Nanobody substitutions against a Nocardiopsis DUF1850 protein

The target was a DUF1850 domain-containing protein from Nocardiopsis, possibly a single domain of it. The site combined a stretch of beta strands with the loops beside them. Every structure and every change in binding described here came from computation on modelled complexes, and none was measured.

Target sequence: MATVPALRVIDDGTVIGHLPLAEGETLTVAYVHSIDGLPIEEDLTVRDGRLVAESTRSVQYGAGMGQIPGEGEARADGEWWVVDAMDRDVGAEMVLRPGSAAVDHRLRTSDAEVRLSPCLTAHRVVVAPVRVSTLQSLLGRAPRPEC

Starting nanobody: QVQLVESGGGLVQAGGSLRLSCAVSGRTFSLHITGWFRQAPGKEREFVATIRRLNGRTLYADSVKGRFTISRDTAKNMVFLQMNSLKIEDTALYYCAVSQLFSLPDLEGPADYDYWGQGTQVTVSS

Structure prediction before any mutation:
Amino acid sequence: MATVPALRVIDDGTVIGHLPLAEGETLTVAYVHSIDGLPIEEDLTVRDGRLVAESTRSVQYGAGMGQIPGEGEARADGEWWVVDAMDRDVGAEMVLRPGSAAVDHRLRTSDAEVRLSPCLTAHRVVVAPVRVSTLQSLLGRAPRPEC
Amino acid sequence: QVQLVESGGGLVQAGGSLRLSCAVSGRTFSLHITGWFRQAPGKEREFVATIRRLNGRTLYADSVKGRFTISRDTAKNMVFLQMNSLKIEDTALYYCAVSQLFSLPDLEGPADYDYWGQGTQVTVSS
């Protein structure tokens, strides 16, 4: 039976949906940092069933980040400070605790964006790469948090 | 399976400096954030500083900004807190802690840290 890669999204132990993510495609975790109020975006890929952090970018964080041993390559890109080529193993899952609506935690793929914060503030949200059947992929639903 | 060991505490005069170290061992790939906290007698544990492992992004409590610097040596799984211009009110037991949370907007709360060291005492005298 053919299978396709996806991200399983779990809210406090309950599966709430799947995001399709082909090999080599990027998952972005996006939010506004609560302490300094600045946007952060972090890109991950899936390799061999594990999440790998590839880049991180933030507004107005600059000097002092350029000498991170083994973490990637830093550059300015407009108002963004970007570190990419990080190749950092995150593991078989990642755990998020979404912040308030002002923080606005989101999961983004090329096809979809899921807002976590409006309904899942302070929940334990787990994102795990899985393989699902092609039929399950066609019939399944993307995560749609509701409150 | 994760152990944290703080070191570098001691007695120092006001205006002096100390450097604290936190050695992290065990399964470290899922530990994304290290924080320093402190607790004076009769007070609640308070946030001091954090550093994000992946990109070195740091945050500081207002009471220590400009005086304390958190840094890391990723190859050795160590995090440091350089404390300069110490004041009597900096006297406390200092803890390092690590979090499994990949992405977290508010790291000042001790509830979001999964593993803690035993602490190292810092005493600042006049």

Residues are numbered sequentially along each chain, without an antibody numbering scheme. In the starting model, the binder's CDR1 rested on target Val90 and Gly91, and its CDR2 formed salt bridges to target Glu42 and Asp36. CDR3 ran along target residues 94 to 97 and reached the loops holding Ser34 and His105.

1. I'd call Ser103Ile a heavy loser for predicted binding. Binder Ser103, in CDR3, had hydrogen bonded to target His105, and with isoleucine there the model could not place the nanobody reliably. Isoleucine cannot make that bond, and its branched bulk may also have fitted poorly. The starting design was kept.

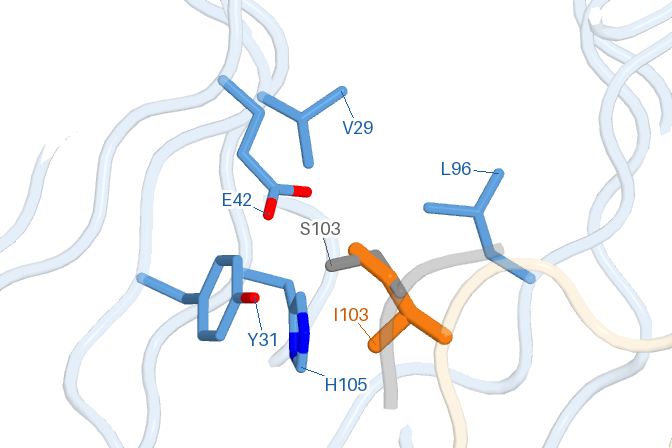
Ser103Ile near target Tyr31, Leu96 and His105, with the old side chain in gray, the new one in orange and target residues in blue. Throughout, dashed lines are the polar contacts of just the one model drawn; the text counts only contacts that most of the models share.

2. Under Asn55Asp, predicted affinity moved sharply upward. This CDR2 residue lay against target Thr56 in both forms, but aspartate put a negative charge near target Glu42, which would ordinarily be unfavorable. Nearby, binder Arg57 exchanged its salt bridge to target Asp36 for a hydrogen bond to Thr56, and binder Leu54 went from packing against target Arg88 to a backbone hydrogen bond with it. Binder Phe29 also reached target Asp89. The gain may therefore have come from the loop settling differently. This variant became the best design so far.

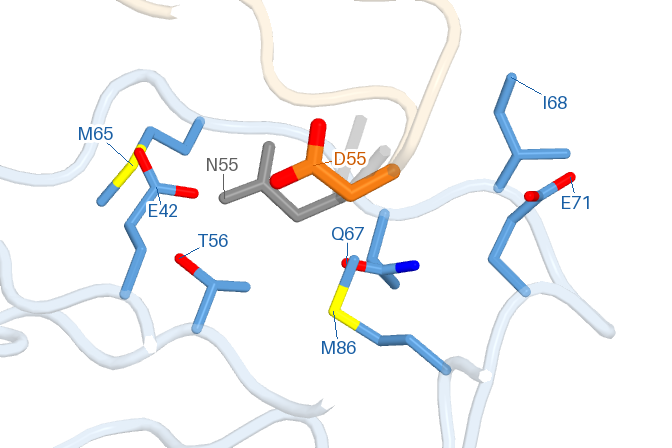
Asn55Asp with target Glu42, Thr56 and Met86 among its neighbors.

3. With Arg52Ile, predicted affinity fell far below that of the best design so far. The CDR2 arginine had formed a salt bridge with target Glu42, whereas isoleucine only grazed target His33. Binder Phe29 also lost its hold on target Asp89, Val90 and Gly91, suggesting that the arginine helped position more than its own loop. Arg52 stayed.

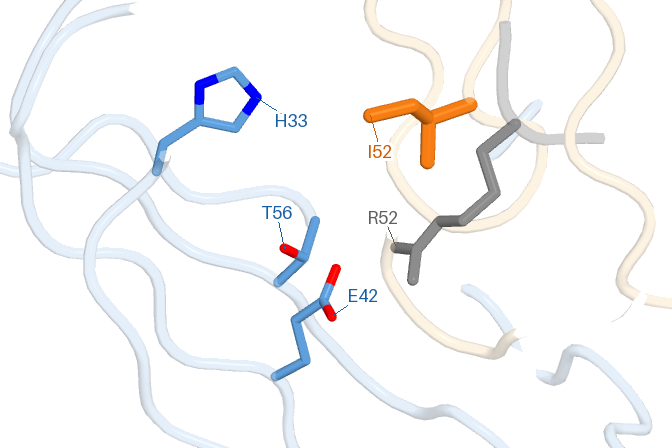
Arg52Ile beside target His33, Glu42 and Thr56.

4. Pro105Val/Ala111Glu/Asp112Asn, all in CDR3, brought a predicted gain in binding. Binder Pro105 had touched target Gly99 and His105 and made a backbone hydrogen bond to Ser34, while valine packed against target Tyr31, Val103 and His105. Glu111 only brushed target Arg97, to which alanine had made a backbone hydrogen bond, and Asn112 replaced the aspartate's salt bridge to Arg97 with a hydrogen bond. Binder Leu104 gained packing and a backbone hydrogen bond with target Tyr31. Closer engagement of that tyrosine was a plausible cause, but no substitution could be credited alone. All three were carried forward.

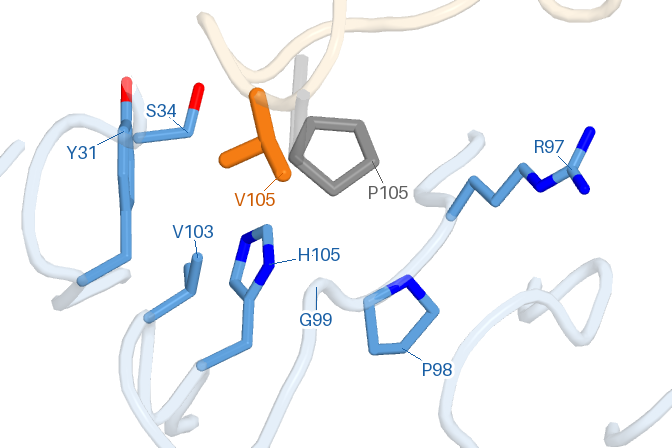
Pro105Val, one of the three substitutions, among target Tyr31, Ser34, Gly99, Val103 and His105.

5. Edited by Thr58Ser, the binder was expected to bind about as strongly as before. Neither residue made a lasting target contact from this CDR2 position, so removing a methyl group probably mattered little. Binder Leu104 stopped packing against target Tyr31, at no evident cost. Threonine was retained.

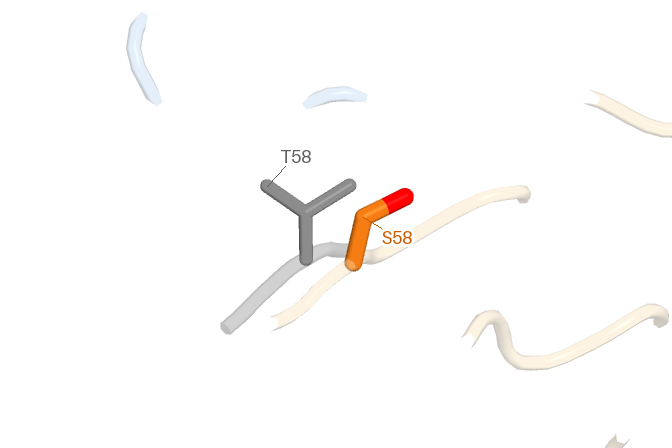
Thr58Ser, with no target residue close enough to be drawn.

6. The predicted effect of Ser103His on affinity was negligible. Serine had packed against target Tyr31 and hydrogen bonded to His105. Histidine lay against target Tyr31, Leu96 and His105 and hydrogen bonded to the backbone of Arg97. Binder Val105 shifted from target His105 to His33 and binder Asp106 bonded to target Ser34, but binder Phe102 lost target Leu96, so gains and losses may have cancelled. Set beside the isoleucine result, this suggested that the position could take a larger side chain if it still offered a hydrogen bond. Serine was kept.

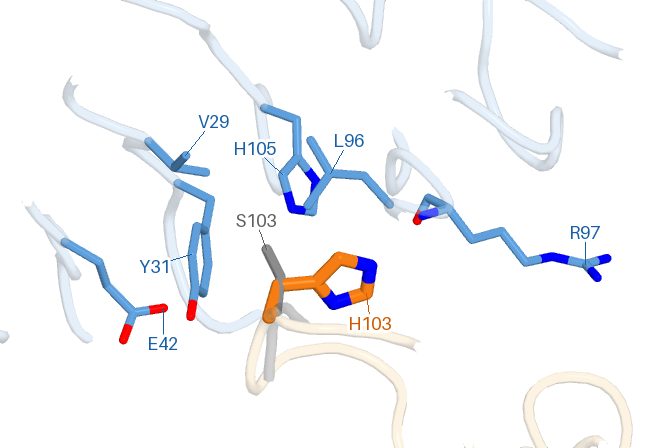
Ser103His near target Tyr31, Leu96, Arg97 and His105.

7. I'd count Glu108Ile as a loser for modelled binding. Both side chains packed against target Ile35 from CDR3, so the hydrophobic replacement found no new partner. Binder Leu104 lost its packing on target Tyr31, but that had also happened harmlessly with Thr58Ser, and the contacts did not explain the decline. Glu108 stayed.

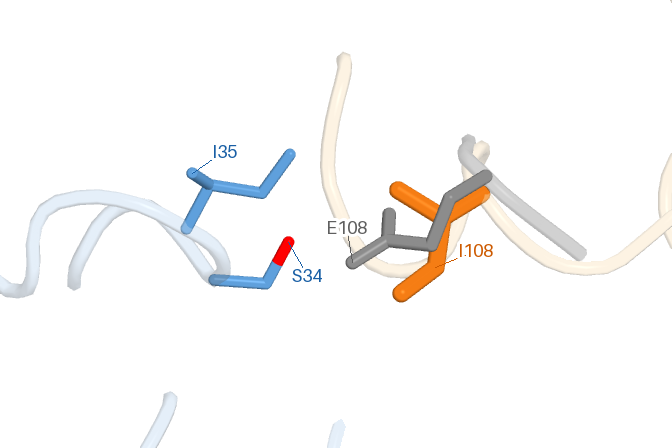
Glu108Ile beside target Ser34 and Ile35.

8. Under Arg52Leu, predicted affinity dropped steeply. Leucine could not replace the salt bridge to target Glu42, and no dependable bound arrangement emerged. As with isoleucine, a shorter, nonpolar side chain seemed a poor match for the target's carboxylate. The substitution was discarded.

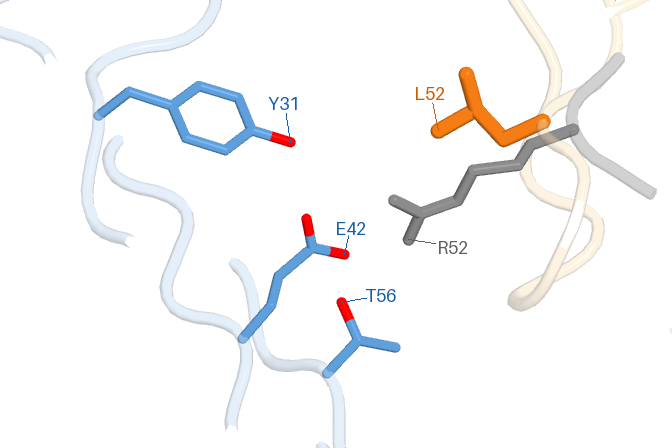
Arg52Leu laid onto the earlier design's pose, with target Tyr31, Glu42 and Thr56.

9. Asn112Tyr lowered predicted affinity relative to the best design so far. Tyrosine packed against target Arg97 and hydrogen bonded to it, just as asparagine had, and binder Leu104 again stopped packing against target Tyr31. The ring added no new partner, though the contacts left the reason for the loss unclear. Asn112 was retained.

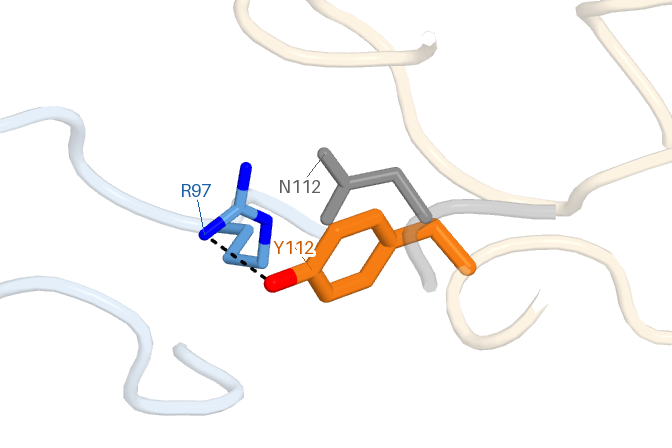
Asn112Tyr next to target Arg97.

10. For Asp55Leu, the computed consequence was a large loss of binding. Leucine removed the like-charge pairing with target Glu42 and packed against Thr56, which might have looked helpful. However, binder Arg57 returned to its salt bridge with target Asp36, and binder Leu104 lost both its packing and its backbone hydrogen bond with target Tyr31. Since that salt bridge had also been present with asparagine, aspartate may have favored a CDR2 arrangement that neither uncharged residue supported. Asp55 stayed.

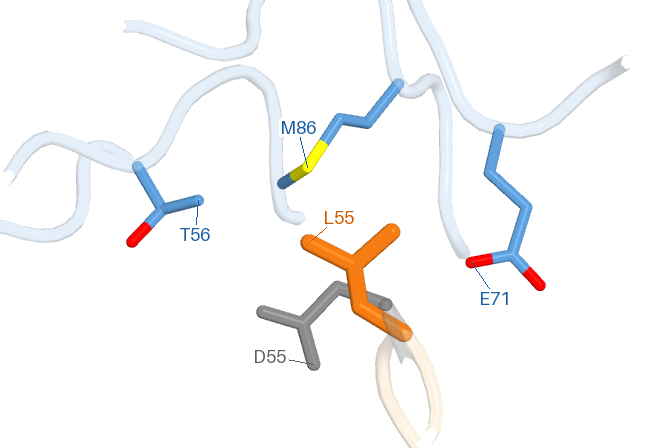
Asp55Leu near target Thr56, Glu71 and Met86.

11. With Leu104Val, the binder was predicted to bind more strongly. Valine kept the leucine's packing and backbone hydrogen bond with target Tyr31 and added a backbone hydrogen bond to His33. Binder Val105 moved from target His105 onto His33 and Ser34, and binder Asp106 hydrogen bonded to Ser34. Valine is compact and favors an extended backbone, which may have let CDR3 lie closer along this target strand. This variant became the best design so far.

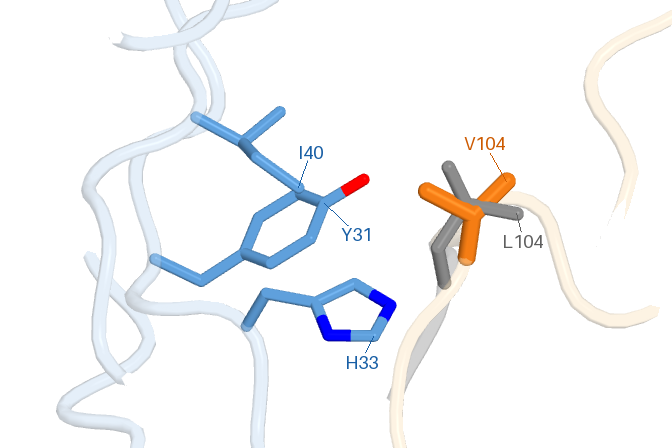
Leu104Val alongside target Tyr31, His33 and Ile40.

12. The predicted effect of Asp55Glu/Thr58Ala/Phe102Ile was severely detrimental, and the model found no trustworthy placement for the binder. In CDR2, Asp55 had sat near target Glu42 and Thr58 had no stable partner. In CDR3, Phe102 had packed against target Glu42, Leu44, Val90, Met94 and Leu96 while its backbone paired with that of Val95. Losing the ring from this largely hydrophobic patch was a likely cause, but lengthening Asp55 or trimming Thr58 could also have contributed. None of the three was kept.

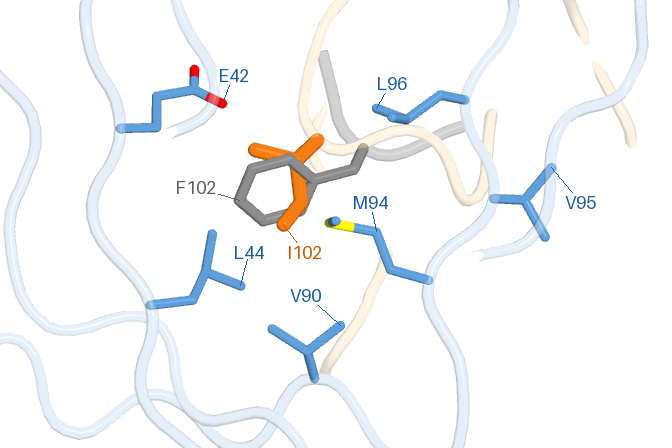
Phe102Ile, one of the three substitutions, among target Leu44, Val90, Met94, Val95 and Leu96.

13. I'd call Thr58Ser, now tried with Val104 in place, neutral for predicted binding. Where threonine had no persistent contact, the serine's backbone hydrogen bonded to that of target Ile68, and binder Asp55 touched target Met86. These additions at the edge of the site brought no apparent benefit, and threonine stayed.

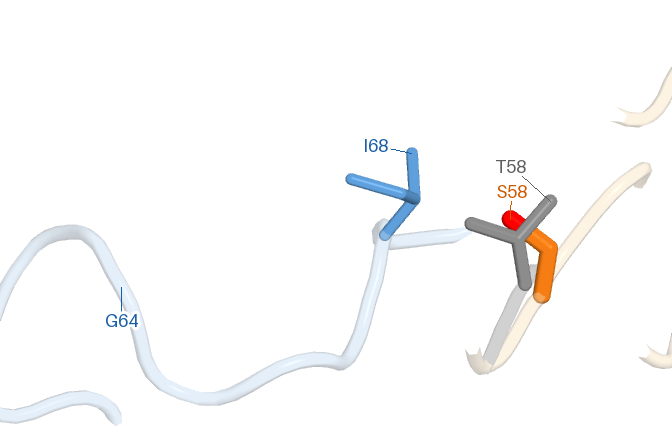
Thr58Ser near target Gly64 and Ile68.

14. Under Arg52Lys, predicted affinity moved far downward. Lysine preserved the salt bridge to target Glu42, and binder Asp55 came to rest on target Thr56. However, binder Ser103 and Val104 lost their packing against target Tyr31, and Val104 lost its backbone hydrogen bond to it. Positive charge alone was evidently insufficient. Taken with the isoleucine and leucine variants, this suggested that arginine's reach and flat guanidinium group helped hold the whole interface in position. Arg52 was retained.

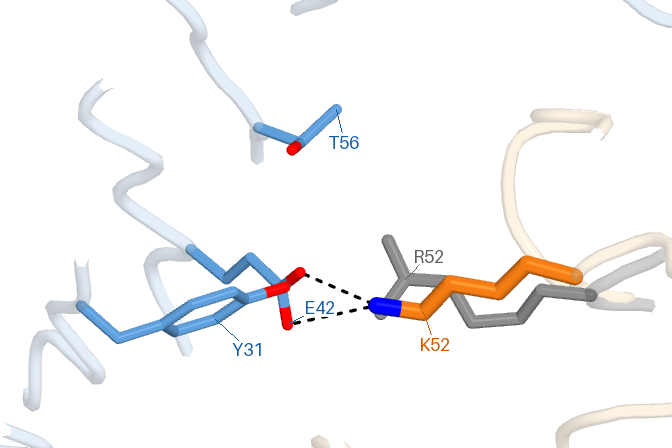
Arg52Lys with target Tyr31, Glu42 and Thr56.

15. Leu101Phe left predicted affinity far below that of the best design so far. Both residues lay against target Val95, Leu96 and Arg97. With phenylalanine, binder Ser103 and Asn112 gained contacts with Arg97, and binder Arg57 bonded to target Ser58. Meanwhile Ser103 left target Tyr31, Val104 lost its backbone hydrogen bond to that residue, and binder Phe29 left target Asp89. The larger ring may have shifted CDR3 toward Arg97 at the expense of the Tyr31 strand. Leucine was kept.

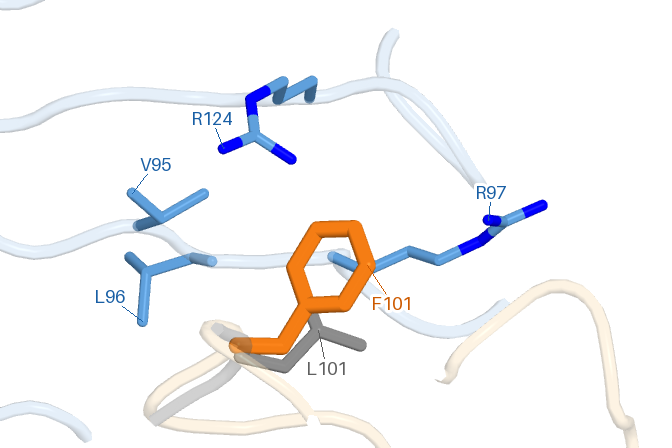
Leu101Phe against target Val95, Leu96 and Arg97.

16. For Gln100Glu, the modelled consequence was a loss of binding. This CDR3 residue still packed against target Val95, and its hydrogen bond to target Arg124 became a salt bridge. Further along the loop, binder Val104 lost its packing on target Tyr31 and its backbone hydrogen bond to His33. The new charge pair apparently did not compensate for the looser fit there, and glutamine stayed.

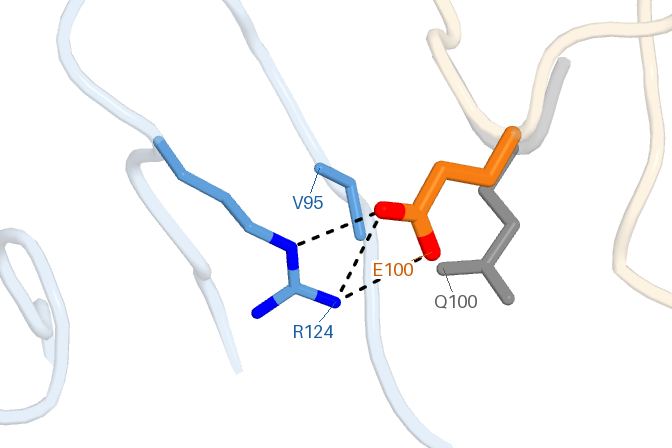
Gln100Glu beside target Val95 and Arg124.

The best design overall was the one from variant 11, carrying Asn55Asp/Leu104Val/Pro105Val/Ala111Glu/Asp112Asn. It was predicted to bind far more strongly than the starting nanobody, and its interface was modelled with confidence.

Final sequence: QVQLVESGGGLVQAGGSLRLSCAVSGRTFSLHITGWFRQAPGKEREFVATIRRLDGRTLYADSVKGRFTISRDTAKNMVFLQMNSLKIEDTALYYCAVSQLFSVVDLEGPENYDYWGQGTQVTVSS

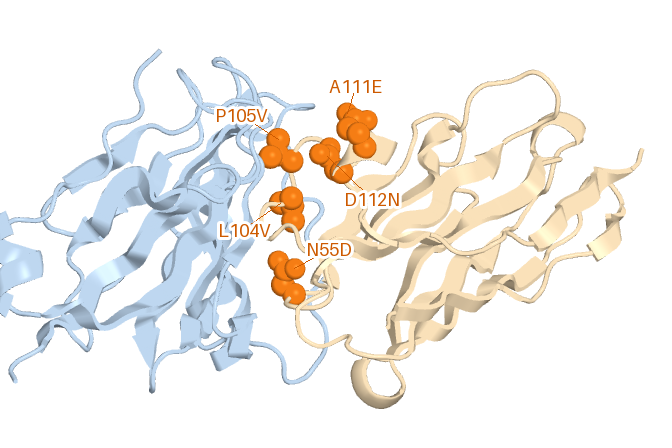
The whole final complex, with the target in pale blue, the binder in pale orange and the side chains that differ from the start as orange spheres.

In CDR2, the predictions favored arginine at binder position 52, facing target Glu42, and aspartate at 55 despite the neighboring like charge. In CDR3 they favored neutral glutamine at 100, leucine at 101 and a side chain able to hydrogen bond at 103. Valine at 104 was preferred, with its backbone bonded to target Tyr31 and His33. Phe102 on the hydrophobic patch, Val105 and Glu111 belonged to the best design but were never tested singly, and asparagine at 112 did better than tyrosine. Position 58 accepted threonine or serine equally.

The predictions argued against replacing Arg52, even with lysine, against aliphatic residues at 55, 103 or 108, and against an aromatic ring at 101. They also gave little reason to pursue an extra salt bridge or contact if it loosened the CDR3 backbone from target Tyr31 and His33.